Designing a minibinder against an archaeal acetoacetate decarboxylase

This site on acetoacetate decarboxylase from a Thermoplasmatota archaeon mixes hydrophobic side chains with lysines, arginines and exposed backbone. A binder has to cover the greasy parts without stranding polar groups that would otherwise be in water.

The target sequence is: MKSTNHEENMIKKYPAPWSLKGKGFILLYRFSKKEIQTDDFLSQKFKDSFLGGFGAVMIVDYQESNAGPYQELLFIPGNIRYAGKKKKTISKIYVSTLVSKMNGIQNWAIPKEHASFDFKESEKHITQIQVSSKKNNIIDLKLKNGRMKIPVNTKFLPFPLVQEHEDKAFYTKFSGSGTGRLAKVLHLKVNSEMFPKLSEKKPVVSLRVDPFTIHFPKSTIKKIV

The starting 88-residue minibinder is: DDDDDDDERRRREKREFLEALKALIAAAEGAKNKAEREAALPSDSFIFTFFFAILDVLDDEEDDKIVSLMARLFQLAAELDDDDDDDN

This is the structural model for those sequences.
Amino acid sequence: MKSTNHEENMIKKYPAPWSLKGKGFILLYRFSKKEIQTDDFLSQKFKDSFLGGFGAVMIVDYQESNAGPYQELLFIPGNIRYAGKKKKTISKIYVSTLVSKMNGIQNWAIPKEHASFDFKESEKHITQIQVSSKKNNIIDLKLKNGRMKIPVNTKFLPFPLVQEHEDKAFYTKFSGSGTGRLAKVLHLKVNSEMFPKLSEKKPVVSLRVDPFTIHFPKSTIKKIV
Amino acid sequence: DDDDDDDERRRREKREFLEALKALIAAAEGAKNKAEREAALPSDSFIFTFFFAILDVLDDEEDDKIVSLMARLFQLAAELDDDDDDDN
Repeated sequence: MKSTNHEENMIKKYPAPWSLKGKGFILLYRFSKKEIQTDDFLSQKFKDSFLGGFGAVMIVDYQESNAGPYQELLFIPGNIRYAGKKKKTISKIYVSTLVSKMNGIQNWAIPKEHASFDFKESEKHITQIQVSSKKNNIIDLKLKNGRMKIPVNTKFLPFPLVQEHEDKAFYTKFSGSGTGRLAKVLHLKVNSEMFPKLSEKKPVVSLRVDPFTIHFPKSTIKKIV
Repeated sequence: DDDDDDDERRRREKREFLEALKALIAAAEGAKNKAEREAALPSDSFIFTFFFAILDVLDDEEDDKIVSLMARLFQLAAELDDDDDDDN
């Protein structure tokens, strides 16, 4: 039965490429093969092909995008072998608007889900972030910004994404740069039913990036064989 | 043959970086106070610029030891950058 979801038909489409500007945090992680086997959000196929390397949690307040401002929380576990090549994948992602959700799925097969975001700057250098869905907490994060400048550019650590949707693989290599500052995680609580378990793992480095720009190109789409 | 030379150079550079990291961490951990720890660490921009410049070549599982030492160094740097303990 075809769903006549009137709301989906009314959501304006914003095709790739996108240019985005904002501020946010990158928590860079290094998961072992053993650690990732207990993850509930990465498919068994990708767990079996996991190669280690750098993963990330990114929490972003996009102040500008092709689809308007929105917030985002995502997880990349690390590298996977995919079609003989080293790729990364977003295994869990929340966004604050339905426009971003629907366009992210359509443009890049990025599996966006809807959530509510609350960013609070309690002092110039402390940020609290709460992400929730239908009154369930997803993540509660508190960070202190430092003064130490850290260069941020995807040329230093590329993110060649692969995302699967139905019988197709979407290959996307986003690019971006920004002004980074070392950050300290003061508090991190994760609802493991809704986001990958992080609370007993320390990031390699945590960064505030403000401002930043990101470019998301059109994906190359290939049929899954 | 040129590919073998490049790989060997990268391995040598990684070993030299690893030994430099060990020395820096040992000096910083042996410091008697925050001021001596700050003096023992090199310029923040050098260490972190170099690490971020080679992130792509550290994105393999064989480089976990280097990454682990860099993580410790970032933790030590974050402790120095925390100024809320020292206000009068």

Every structure and outcome here is a computational prediction, and nothing has been measured in a lab. Each candidate is built on and compared with the template, the best design so far. Residues belong to the binder unless marked as the target's.

Candidate 1 mutates F to D at position 48, A to G at position 71 and A to I at position 77. Computed binding goes down sharply. In the template, F48 rests on target M148 and I150, A71 on target V204, and A77 on target M148. The candidate has no reliable bound arrangement. A carboxylate suits that greasy patch poorly and glycine can loosen a helix, but the effects cannot be separated.

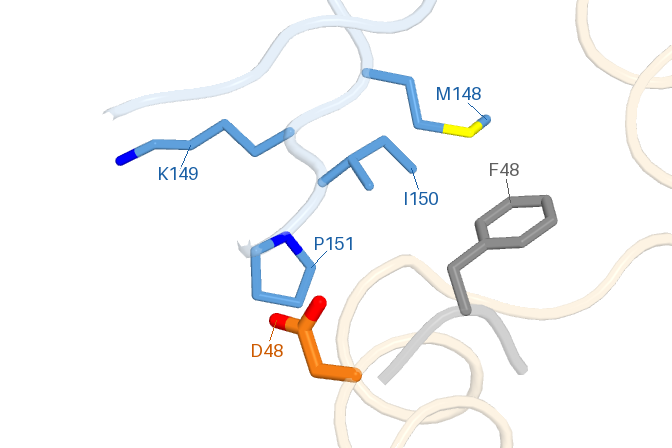
F to D at position 48, overlaid on the template's pose near target M148, I150 and P151, with the old side chain gray, the new one orange and target residues blue. Each close-up shows one of several predicted models, with close polar atoms joined by dashes; a bond that most other predictions lack is treated as absent in the text.

Candidate 2 combines F to L at position 52 with D to Y at position 82. The predicted effect is negative. F52 ordinarily sits against target I150, P151 and L207, while D82 forms salt bridges with target K144 and K184. The new contacts are uncertain, though leucine offers less surface and tyrosine cannot replace the charge.

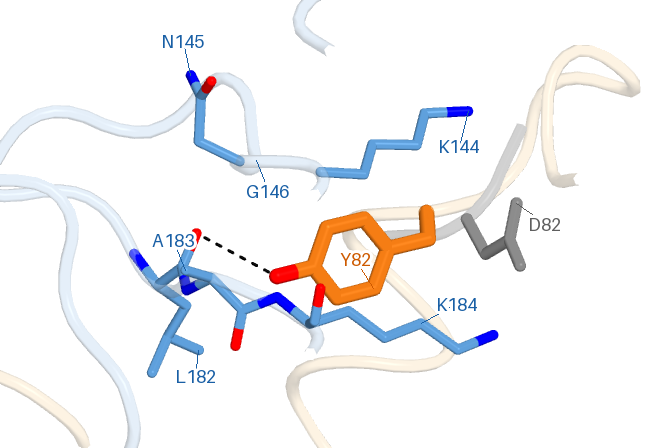
D to Y at position 82, with target K144, L182 and K184.

Candidate 3 pairs F to L at position 52 with A to R at position 53, and is predicted to be very damaging. It cannot be placed on the target with confidence. Besides losing the ring, it puts a long cation where alanine only grazes target F156, which may compound the trouble.

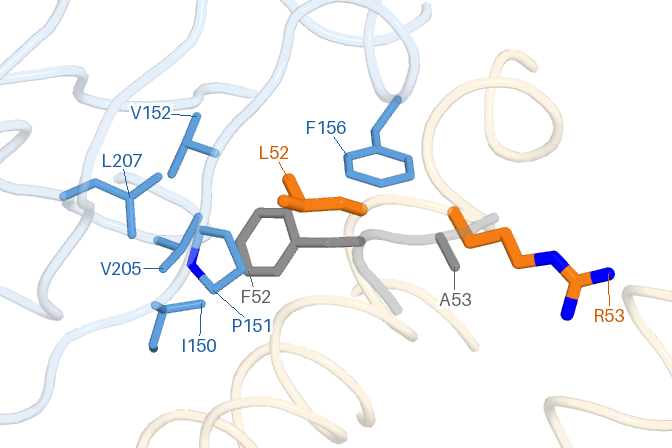
F to L at position 52 and A to R at position 53, with target I150, F156 and L207.

Candidate 4 makes A to S at position 77 and D to N at position 83. Computed binding is essentially unchanged, so the starting design remains the template. S77 gives up alanine's contact with target M148, and position 83 has no lasting partner either way. D81 also loses a hydrogen bond to the backbone of target R147, and D82 its salt bridge to target K144, apparently at little net cost.

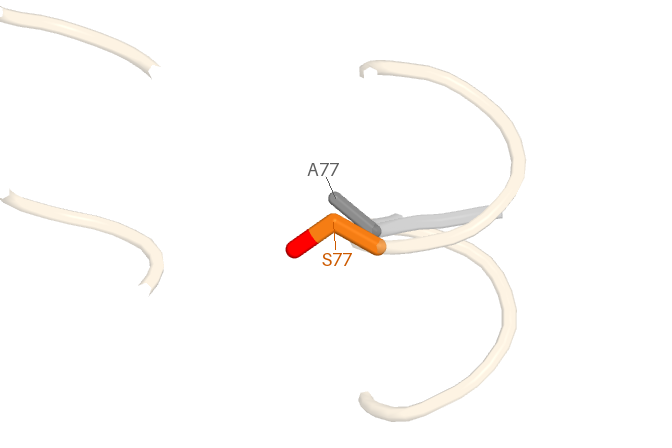
A to S at position 77, with the template overlaid on the new pose and no target residue near enough to draw.

Candidate 5 carries A to V at position 78 and D to E at position 81. The pair is predicted to strengthen binding, and this becomes the template. Where A78 hardly reaches target L182, valine packs against target L182 and K184. E81 trades aspartate's salt bridge with target R147 for a hydrogen bond to the backbone of target M148, keeping the one to the R147 backbone. Nearby, D84 and D85 pair with target R147 and K144, respectively. Extra reach at either position could explain the gain.

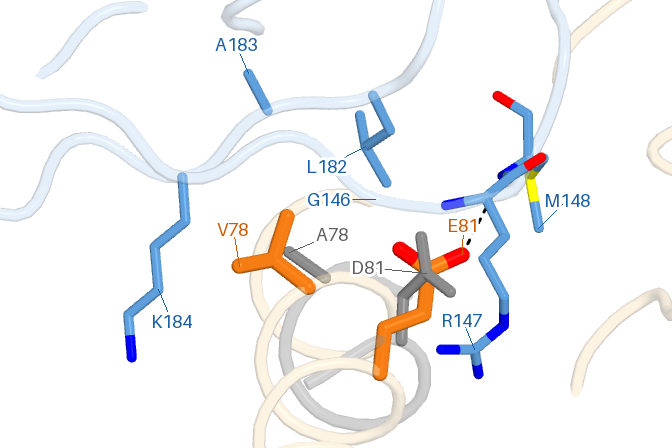
A to V at position 78 and D to E at position 81, with target R147, M148, L182 and K184.

Candidate 6 mutates F to K at position 74 and E to T at position 81. The predicted effect is strongly negative, and no trustworthy complex emerges. Lysine brings charge to where F74 covers target L182 and V205, and threonine is probably too short for the backbone hydrogen bonds that E81 makes.

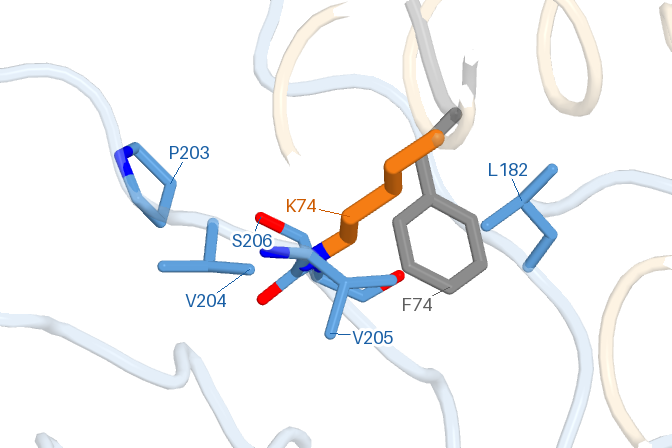
F to K at position 74, overlaid on the template's pose near target L182, V204 and V205.

Candidate 7, with L to V at position 58 and F to N at position 74, is predicted to weaken binding greatly. L58 normally leans on target F54 and hydrogen bonds through its own backbone to target R30. The candidate's placement is unresolved, but a shorter side chain here and a polar amide in place of F74 would both reduce hydrophobic coverage.

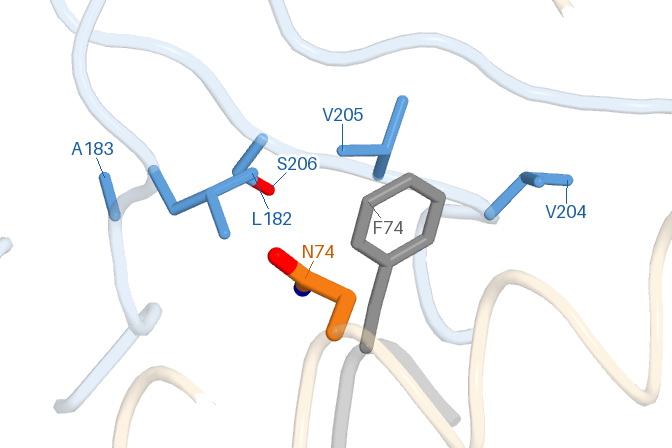
F to N at position 74, with target L182, A183 and V205.

Candidate 8 brings together L to F at position 58, V to A at position 67 and A to S at position 77. Computed binding falls steeply, leaving no dependable pose. V67 fits against target R30, F54 and V204, where alanine may leave a gap, and F58 may crowd its neighbours. S77 is a weaker suspect, since it appears tolerated in candidate 4.

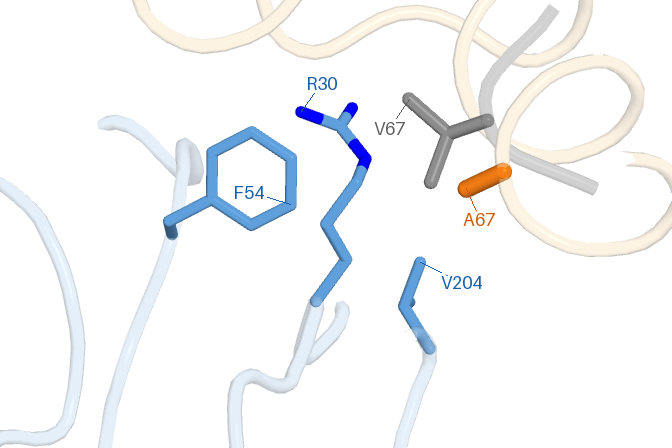
V to A at position 67, with target R30, F54 and V204.

Candidate 9 makes A to K at position 53, D to E at position 59 and D to E at position 85. The set is predicted to be advantageous and joins the template. K53 now lies against target F156, presumably using its hydrocarbon stem. E59 adds contact with target G53 and keeps hydrogen bonds to the target's F54 backbone and N79. The salt bridge to target K88 survives, while that to target K86 goes. E85 retains only its pairing with target K144. Elsewhere, F51 meets target V204 and L55 meets target L28, so better packing may outweigh the lost charge pairs.

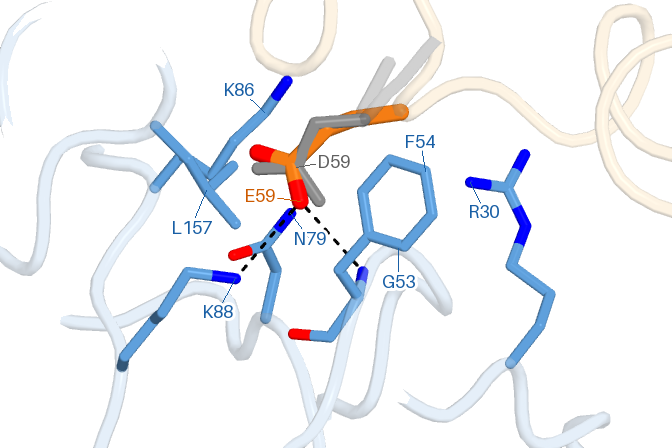
D to E at position 59, with target G53, F54, N79, K86 and K88.

Candidate 10 carries D to R at position 56, D to S at position 60 and E to D at position 79. Computed binding goes up, and all three mutations enter the template. R56 preserves the backbone-to-backbone hydrogen bond with target F156, adding a hydrogen bond to the backbone of target K155 and packing against target P158. S60 keeps the backbone bond to target R30, which needs no acidic side chain. D79 finds a salt bridge with target K184, whereas E79 has no steady partner. The new contacts point to positions 56 and 79 without distinguishing between them.

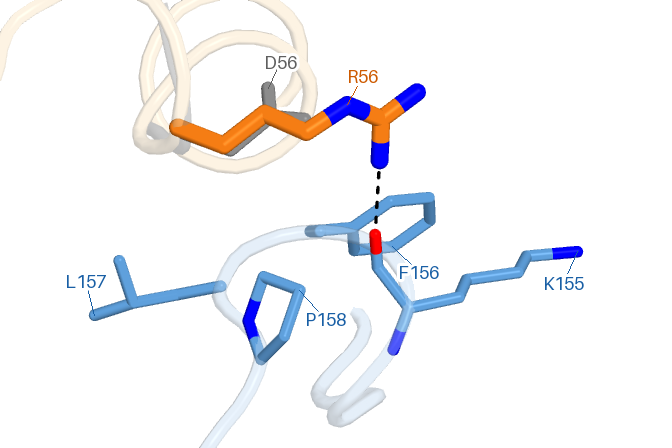
D to R at position 56, with target K155, F156, L157 and P158.

Candidate 11 mutates F to V at position 48, L to A at position 55 and F to N at position 74. These are predicted to be severely damaging, with no credible docking. In the template, F48 covers target M148, L55 touches target L28, F54 and L157, and F74 covers target L182 and V205. Shrinking them together probably removes too much nonpolar surface.

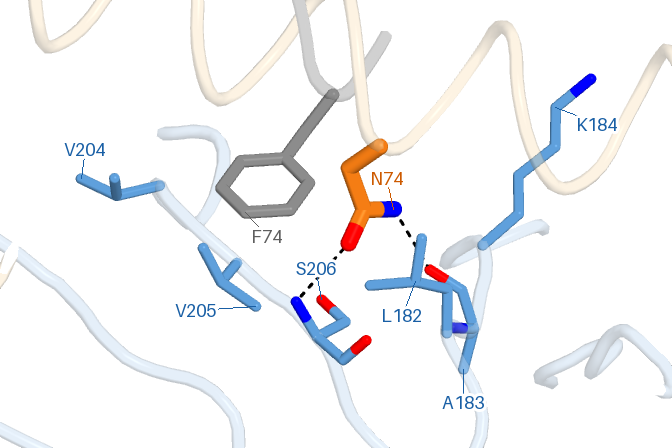
F to N at position 74, with target L182, K184 and V205.

Candidate 12 has T to I at position 49 and V to L at position 67. The predicted effect is large and negative. I49 still touches target P151, and L67 still touches target R30, F54 and V204, so the local contacts do not explain it. Further away, R56 loses its backbone bond to target F156, and E59 its bonds to the target's F54 backbone and K88. The added bulk may shift how that binder loop sits.

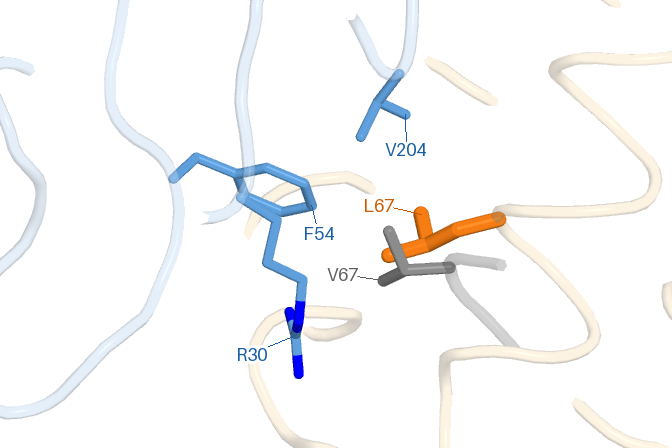
V to L at position 67, with target R30, F54 and V204.

Candidate 13 combines F to L at position 52 with R to K at position 56, and computed binding drops a long way. L52 touches target F156 instead of the I150, V205 and L207 patch that the ring occupies. K56 merely brushes target K155, without arginine's hydrogen bonds. S45 and F48 also leave target M148, suggesting a wider slip of the interface.

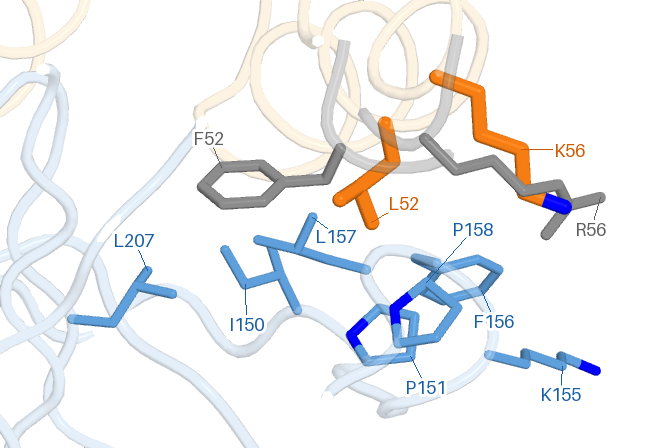
F to L at position 52 and R to K at position 56, with target I150, K155, F156 and L207.

Candidate 14 makes S to R at position 45, R to K at position 56 and D to N at position 63. It is predicted to weaken binding. Position 45 stays on target M148, and position 63 remains at the fringe of target R30. K56 keeps only the contact with target P158, while F52 comes away from target I150 and V205. Lysine preserves the charge, so arginine's flat, hydrogen-bonding guanidinium may be what matters.

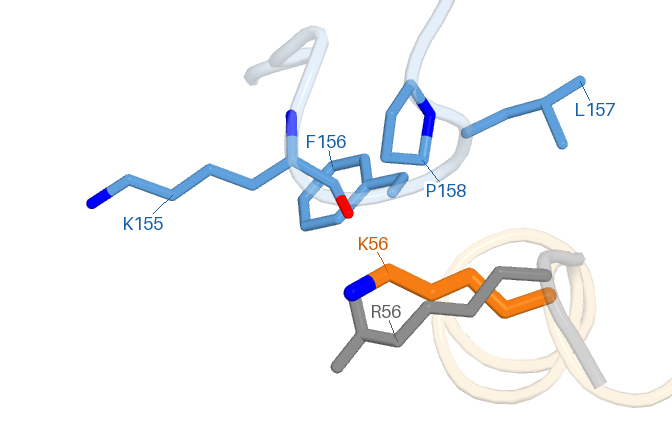
R to K at position 56, with target K155, F156 and P158.

Candidate 15 pairs V to L at position 67 with F to N at position 74. The combination is predicted to be highly damaging. L67 loses valine's contact with target F54. N74 hydrogen bonds to the backbone of target A183 and S206, but gives up the ring's packing on target L182 and V205. R56 again loses its backbone bond to target F156. The new polar bonds apparently cannot repay these losses.

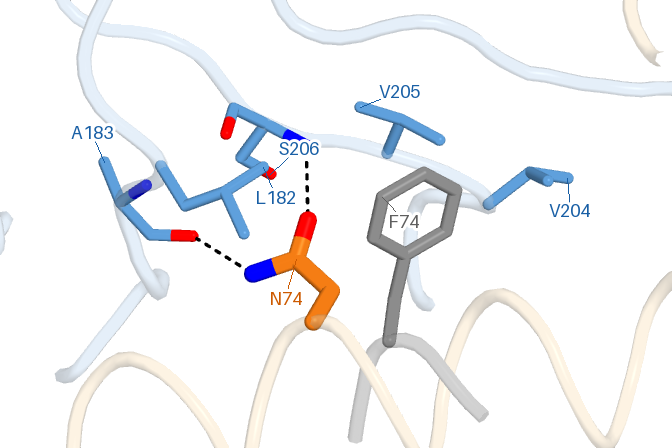
F to N at position 74, with target L182, A183, V205 and S206.

The best design overall is candidate 10, which includes the mutations from candidates 5 and 9 and is predicted to bind far better than the start.

Its sequence is: DDDDDDDERRRREKREFLEALKALIAAAEGAKNKAEREAALPSDSFIFTFFFKILRVLESEEDDKIVSLMARLFQLAVDLEDDDEDDN

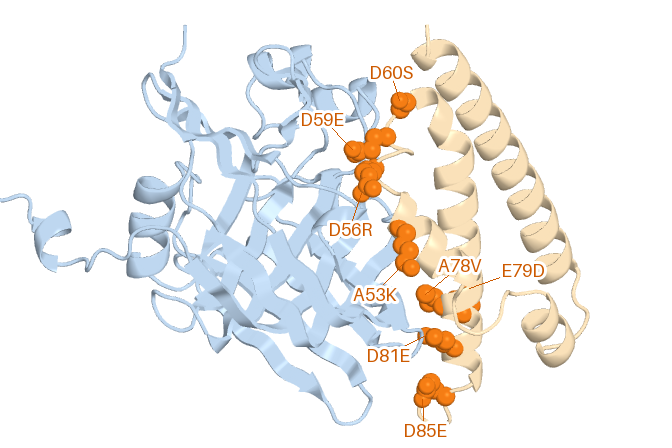
The whole final complex, with the target pale blue, the binder pale orange and side chains that differ from the start as orange spheres.

For this target, the predictions favor a hydrophobic centre: F48 on target M148, F52 on target I150, V205 and L207, F74 on target L182 and V205, and F51, L55 and L58 around target F54. They favor valine at position 67, where candidates with either alanine or leucine fare much worse, and a modest hydrophobe at position 78.

Around that centre, they favor side chains with reach: K53 against target F156, and R56, E59 and E81 hydrogen bonding to target backbone. Acids fit where they meet a particular cation, as D64 does at target R30 and D79 and D82 do at target K184.

The predictions argue against shrinking the central aromatics or making them polar, and against assuming that lysine can stand in for R56. Every candidate carries several mutations, so each preference is an inference, best supported where it recurs, at positions 52, 56, 67 and 74.